Client: My target is a DUF1876 domain-containing protein from Coralloluteibacterium.

Target sequence: MTERFTRHETYEDYAITIRAHRAEADAAWELRVDIANPEGVRCMPAQRIANVEGASREDVAEVGLEQARILVYEFQKYGLEHQSRPPAED

Starting binder: SLKNFSFRQKLFIMRFIRRVDPDLGLLFVQGLANGMSPSEASRIILKRLKKKHPDRYREIMRRLKKIQ

A model of the two together, with the target as the first chain:
């Protein structure tokens, strides 16, 4: 039976949603990580992390949270326009 | 060196990199998104950390030995 959970967090005013699923109790998790800016606009397509092994849902969610926090840092430091433009094309 | 990192070690590496050099952390994230195994991504990021921040590399390697 597929097992699923969702975790919502706020980090630096960004809204992070982590959706996790696994096919069975001993399977690794697959995560989808959604990040929205403080205006509620999605920053990028949902990010996928495969093969997340964790003993608890809290541990598994923490992997997704750390990924999202790294991405939020990038958005704050360089802005979405910097992130979305290829630098070699200038 | 740890060839296969435990789950807690991998999470610690992510947290440490985010605090020390989040631009290196982006490489970790991109590796996972491209299907790289978490253990391979951890090894690659530690190699990059060793080159760029050798003092921090020594610190994280000491701390990883204490994590089960």
């Amino acid at each position: 039976m597929t097992e699923r959970f969702t975790r919502h967090e706020t980090y630096e005013d960004y809204a992070i949603t982590i959706r996790a699923h696994r096919a069975e109790a001993d399977a690794a998790w697959e995560l989808r990580v959604d990040i929205a800016n403080p205006e509620g606009v999605r920053c990028m397509p949902a990010q996928r992390i495969a093969n997340v092994e964790g003993a608890s849902r809290e541990d598994v969610a923490e992997v997704g949270l750390e990924q999202a926090r790294i991405l939020v840092y990038e958005f704050q430091k360089y802005g979405l326009e910097h992130q979305s433009r290829p630098p070699a094309e200038d | 060196s740890l060839k296969n990192f435990s789950f807690r070690q991998k999470l610690f590496i992510m947290r440490f990199i985010r605090r020390v050099d989040p631009d290196l952390g982006l490489l970790f994230v991109q590796g996972l998104a491209n299907g790289m195994s978490p253990s391979e991504a951890s090894r690659i990021i530690l190699k990059r950390l060793k080159k760029k921040h050798p003092d921090r590399y020594r610190e994280i390697m000491r701390r990883l030995k204490k994590i089960q």

Consultant: Every structure and binding outcome here is a prediction, with no measurement behind it.

Client: Would you keep or drop a binder variant with L to H at position 11, V to A at 29 and A to R at 33?

Consultant: Drop it; predicted binding suffers. The binder's L11, in helix 1, rests against target E62 and V63, and its V29, in helix 2, against Q67, I70 and L71. A33 has no steady partner. The variant cannot be placed reliably, perhaps because it weakens two hydrophobic contacts.

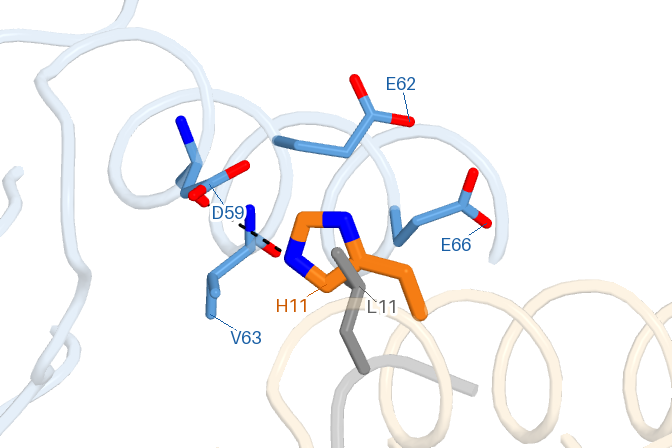
L to H at position 11 near target E62 and V63, with the old side chain gray, the new one orange and target residues blue. Each close-up shows one of several predicted models, with close polar atoms joined by dashes; only those that persist from model to model count as bonds in the text.

Client: What consequence do F to L at position 7, R to L at 18, D to N at 23 and L to R at 32 have?

Consultant: Predicted binding becomes weaker, and the pose is uncertain. Binder F7, in helix 1, covers target E53, G54, D59 and V63, while L32, in helix 2, grazes I49. Binder R18 and D23 form salt bridges with target E66 and K77. Removing both charges may hurt, but the mutations can't be separated.

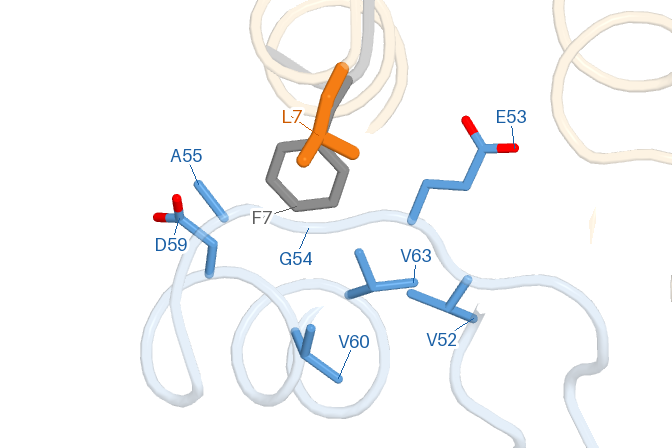
F to L at position 7 near target G54, D59 and V63, overlaid on the baseline pose.

Client: Should I prioritize D to N at position 23 alone?

Consultant: No; predicted binding falls. Binder D23, in helix 2, lies against target Y73, hydrogen-bonds to Y78 and pairs with K77. Asparagine is similar in size but neutral, and no dependable pose remains, so the negative charge probably matters.

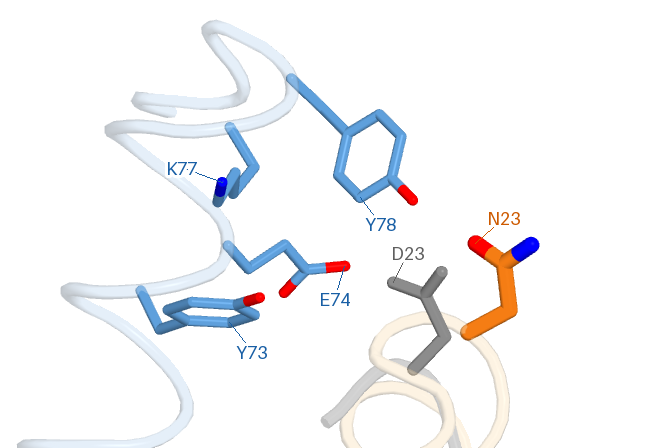
D to N at position 23 near target Y73, K77 and Y78.

Client: Does the binder gain or lose affinity with K to G at position 10, R to G at 18 and L to V at 26?

Consultant: It loses predicted affinity and has no clear pose. Binder K10 lacks a steady partner, and L26 touches target E74. Besides its salt bridge, binder R18 hydrogen-bonds to target Y11 and lies along R69 and I70. Glycine offers none of that, and two glycines may loosen helix 1.

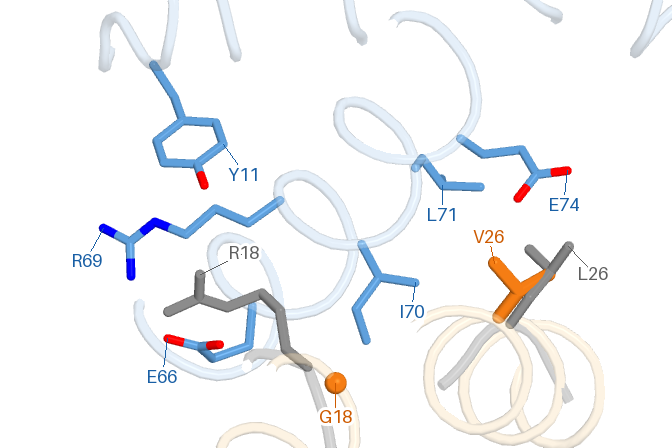
R to G at position 18 and L to V at 26 near target E66, I70 and E74, overlaid on the baseline pose.

Client: True or false: G to E at position 25 changes binding very little.

Consultant: False; predicted binding deteriorates. Binder G25, in helix 2, just brushes target I70. Glutamate puts bulk and charge beside that hydrophobic residue, which may be why the model finds no convincing placement.

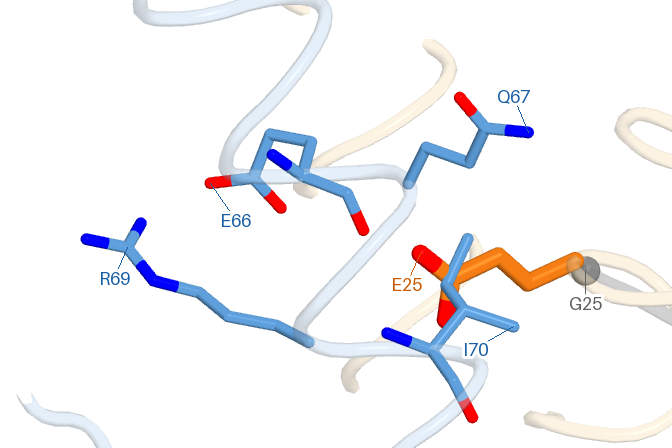
G to E at position 25 near target E66 and I70, overlaid on the baseline pose.

Client: Would you keep F to Y at position 7, L to Y at 11, M to L at 14 and G to A at 25?

Consultant: Drop them; predicted binding suffers, with no trustworthy pose. Binder F7, L11 and M14 all meet target V63 from helix 1, and M14 also reaches E66 and Q67. Tyrosines may fit that patch poorly, or alanine may crowd target I70.

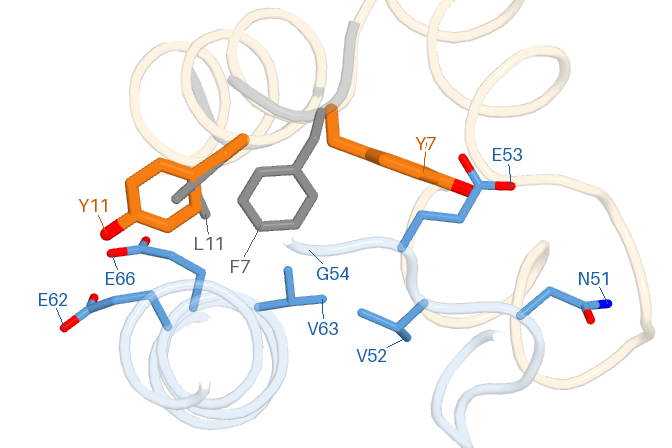
F to Y at position 7 and L to Y at 11 near target G54, E62 and V63, overlaid on the baseline pose.

Client: What does L to F at position 11 do by itself?

Consultant: Predicted binding becomes weaker. Leucine's contacts with target E62 and V63 give way to an uncertain pose. Both side chains are hydrophobic, so the ring's size or shape is the likely problem.

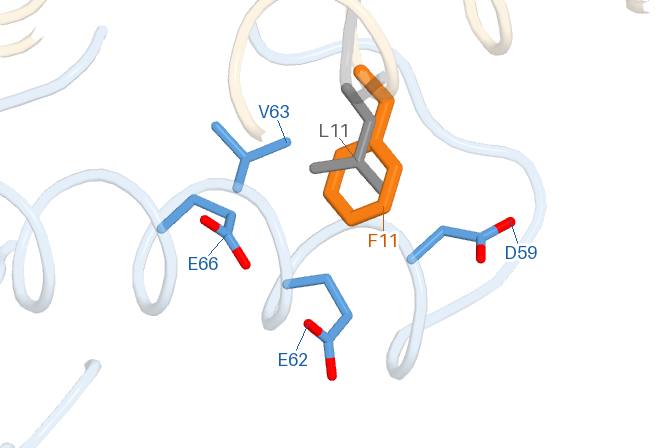
L to F at position 11 near target E62 and V63, overlaid on the baseline pose.

Client: Should I prioritize L to R at position 11, F to M at 28 and I to L at 60?

Consultant: No; predicted binding falls, and the placement is unreliable. Binder F28, in helix 2, and I60, in helix 4, make no steady target contact. That casts suspicion on the arginine, which could pair with target E62 but is a poor hydrophobic partner for V63.

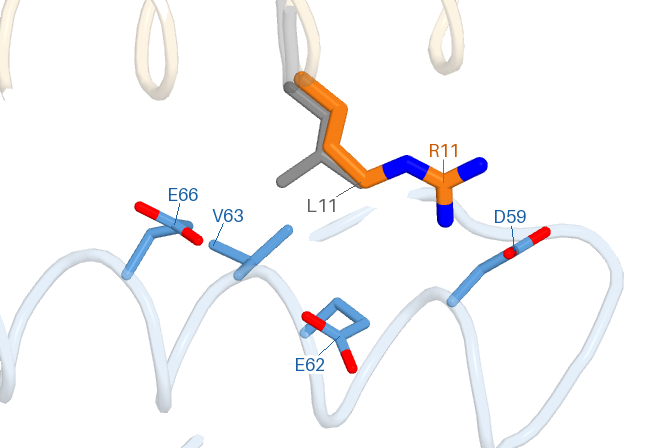
L to R at position 11 near target D59, E62 and V63, overlaid on the baseline pose.

Client: Does R to K at position 15 gain or lose affinity?

Consultant: It gains predicted affinity and becomes the baseline, replacing the starting design. This helix 1 residue keeps its salt bridges to target E62 and E66. Lysine also nestles against E62, perhaps a closer fit, although it comes near the positive target R69.

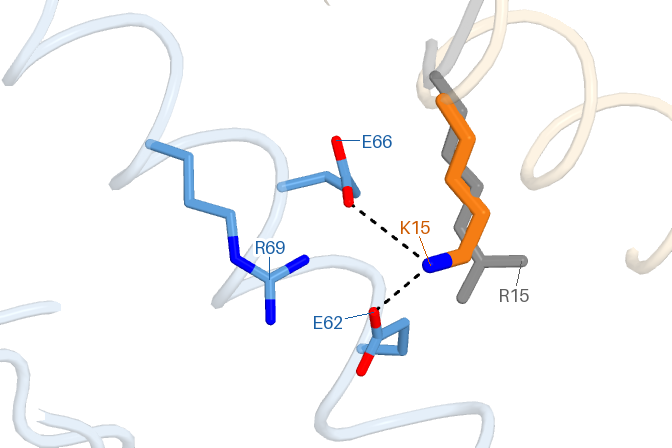
R to K at position 15 near target E62, E66 and R69.

Client: True or false: K to A at position 10 changes binding very little.

Consultant: False; predicted binding improves greatly, making this the baseline. Neither side chain steadily touches the target. Elsewhere, binder L32 settles onto target I49, binder L26 leaves I70, and binder D23 nears the like-charged E74. Those shifts hardly explain the gain; alanine may stabilize helix 1.

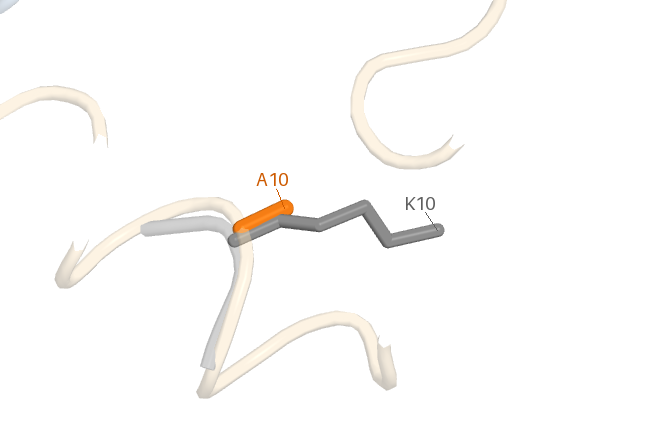
K to A at position 10, with no target residue close enough to draw.

Client: Would you keep or drop L to P at position 32?

Consultant: Drop it; predicted binding suffers. Proline still touches target I49, but binder M14 loses Q67, while binder F28 gains a backbone hydrogen bond to Q67 and contact with I70. Proline lacks the amide hydrogen a helix uses, so the rearrangement may reflect a distorted helix 2.

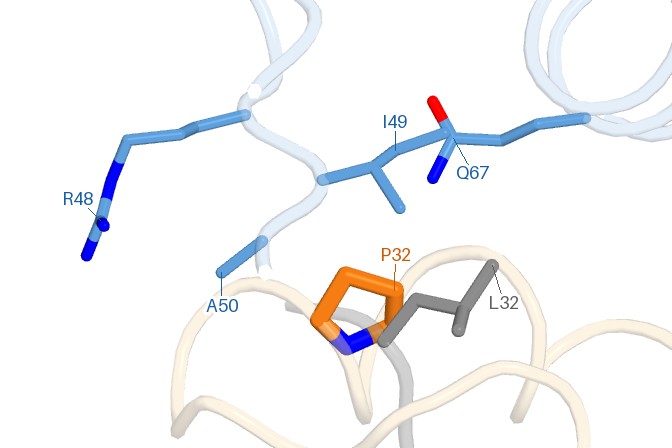
L to P at position 32 near target I49 and Q67.

Client: What follows from L to Y at position 11, R to K at 18 and D to Y at 23?

Consultant: Predicted binding becomes much weaker, without a credible pose. The variant puts a ring at position 11, shortens the residue pairing with target E66 and removes the charge facing target K77. The first and last changes resemble mutations that fare poorly alone.

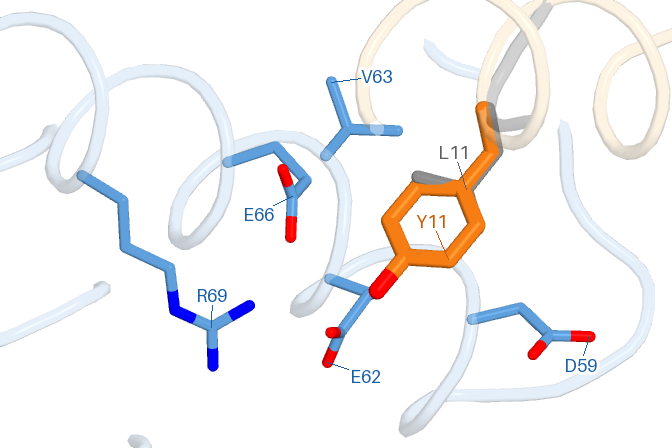
L to Y at position 11 near target E62 and V63, overlaid on the baseline pose.

Client: Should I prioritize L to F at position 26?

Consultant: No particular reason; predicted binding is about the same, so the baseline stays. The ring keeps leucine's contact with target E74 and adds L71. This helix 2 site seems to have room for bulk without rewarding it.

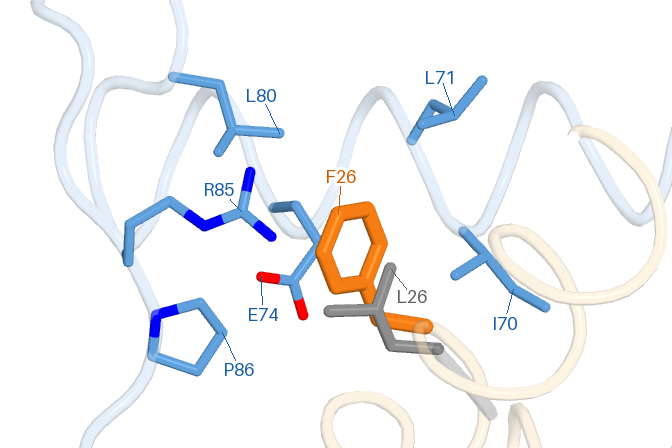
L to F at position 26 near target L71 and E74.

Client: Is affinity gained or lost with M to R at position 14, K to I at 15 and V to F at 29?

Consultant: Predicted affinity drops sharply, and no pose is reliable. Arginine replaces the methionine lying on target E66 and Q67, isoleucine cannot form salt bridges with E62 and E66, and phenylalanine may crowd I70 and L71. Any of these could contribute.

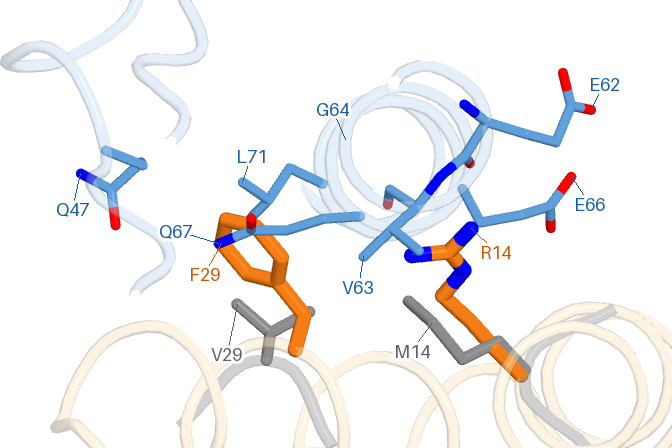
M to R at position 14 and V to F at 29 near target E66, Q67 and L71, overlaid on the baseline pose.

Client: True or false: R to K at position 8, L to I at 26 and Q to R at 30 change binding very little.

Consultant: False; predicted binding improves, and this becomes the baseline. Positions 8 and 30 had no steady partners. Now binder K8, in helix 1, pairs with target D59, and R30, in helix 2, pairs with E74 and hydrogen-bonds to the H82 backbone. Binder I26 keeps E74 and adds Y73 and Y78. Together these seem to outweigh binder K15 losing its E66 salt bridge and E62 packing.

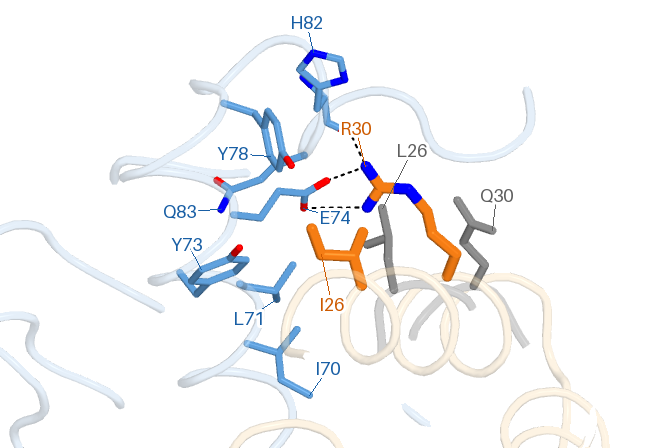
L to I at position 26 and Q to R at 30 near target Y73, E74, Y78 and H82.

Client: Would you keep F to I at position 7, L to M at 11 and R to K at 18?

Consultant: Drop them; predicted binding suffers. Binder I7 keeps the ring's contacts and adds target V60, while M11 loses a contact with D59. Binder K18 still hydrogen-bonds to target Y11 but no longer pairs with E66, which binder K15 picks up. Binder D23 also slips off Y73. Lysine's shorter reach may matter, though it isn't tested alone.

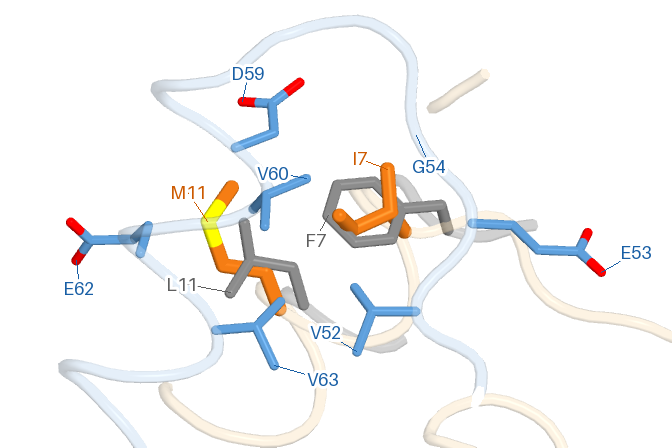
F to I at position 7 and L to M at 11 near target D59, V60 and V63.

Client: What consequence do L to I at position 2, A to S at 33, P to L at 38 and I to L at 60 have?

Consultant: Predicted binding becomes stronger, giving a new baseline. In helix 3, binder P38 only grazed target N51, whereas L38 packs against V63. Binder S33 lightly touches Q47 and Q67 as well as alanine's neighbor R48, and binder F7 loses E53. Position 2, in a loop, and position 60 still have no steady contact. Extra hydrophobic cover for V63 is a plausible cause, but isn't isolated.

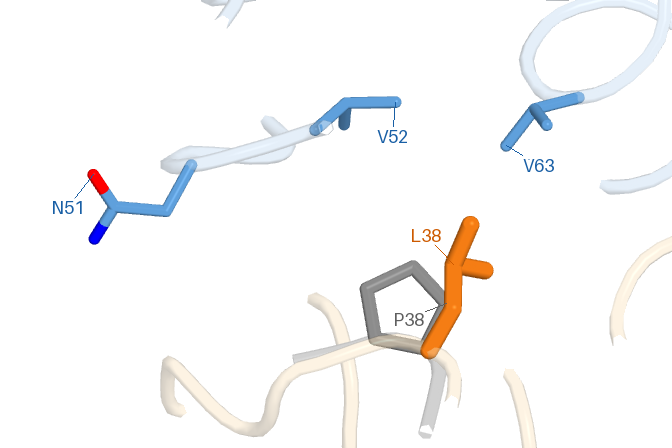
P to L at position 38 near target N51, V52 and V63.

Client: Should I prioritize K to H at position 8?

Consultant: No particular reason; predicted binding barely moves, so lysine stays. Histidine trades the salt bridge with target D59 for a hydrogen bond and packing, apparently an even exchange.

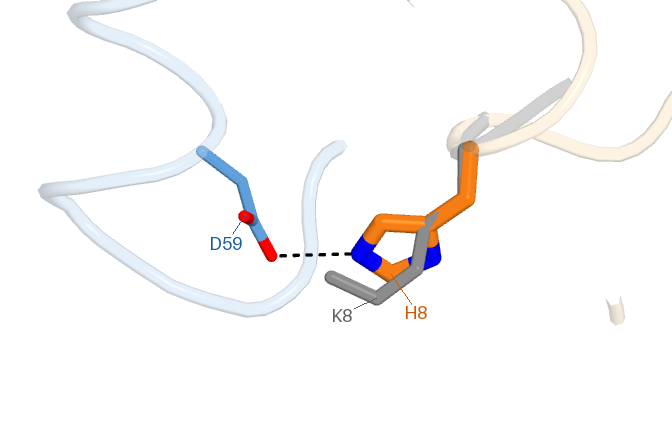
K to H at position 8 near target D59.

Client: Does G to W at position 25 gain or lose affinity?

Consultant: It loses a great deal of predicted affinity. Glycine's light touch on target I70 gives way to no dependable pose. Since both glutamate and tryptophan fare poorly here, lack of space is the likeliest explanation.

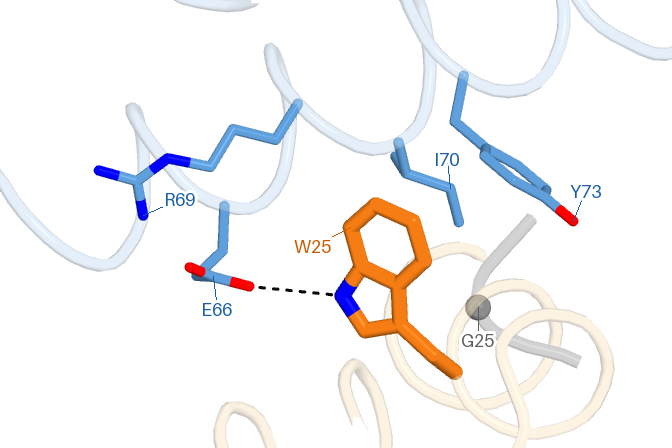
G to W at position 25 near target R69, I70 and Y73.

Client: Which design is best overall?

Consultant: The current baseline, with a confidently modelled interface and far better predicted binding than the start. It carries I2, K8, A10, K15, I26, R30, S33, L38 and L60.

Final binder: SIKNFSFKQALFIMKFIRRVDPDLGILFVRGLSNGMSLSEASRIILKRLKKKHPDRYRELMRRLKKIQ

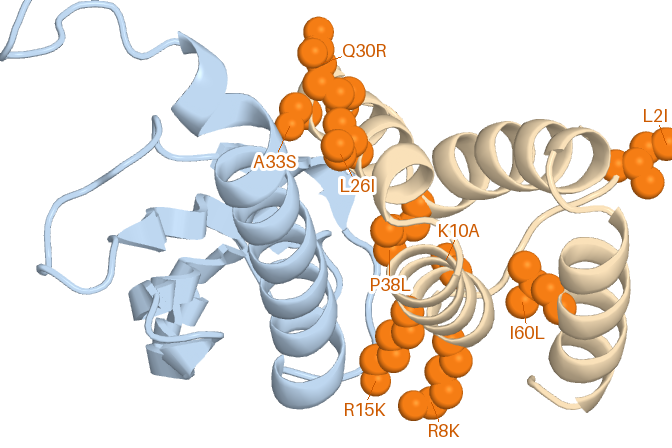
The final complex, with the target pale blue, the binder pale orange and side chains that differ from the start as orange spheres.

Client: What does this target want from a binder?

Consultant: The predictions favor hydrophobic side chains along the target helix bearing V63 and I70. Binder F7, L11 and L38 surround V63, M14 lies on E66 and Q67, and V29 meets I70 and L71. Binder P22 and I26 rest on Y73, and L32 on I49.

They also favor matched charges: binder K15 for target E62, R18 for E66 and D23 for K77, with lysine or histidine at position 8 for D59. Binder R30 is less certain, as its contacts aren't steady in the final model. Away from the interface, alanine is preferred to lysine at position 10.

They argue against a ring at binder position 11, losing the negative charge at 23, replacing glycine at 25 with anything bulky, and proline at 32.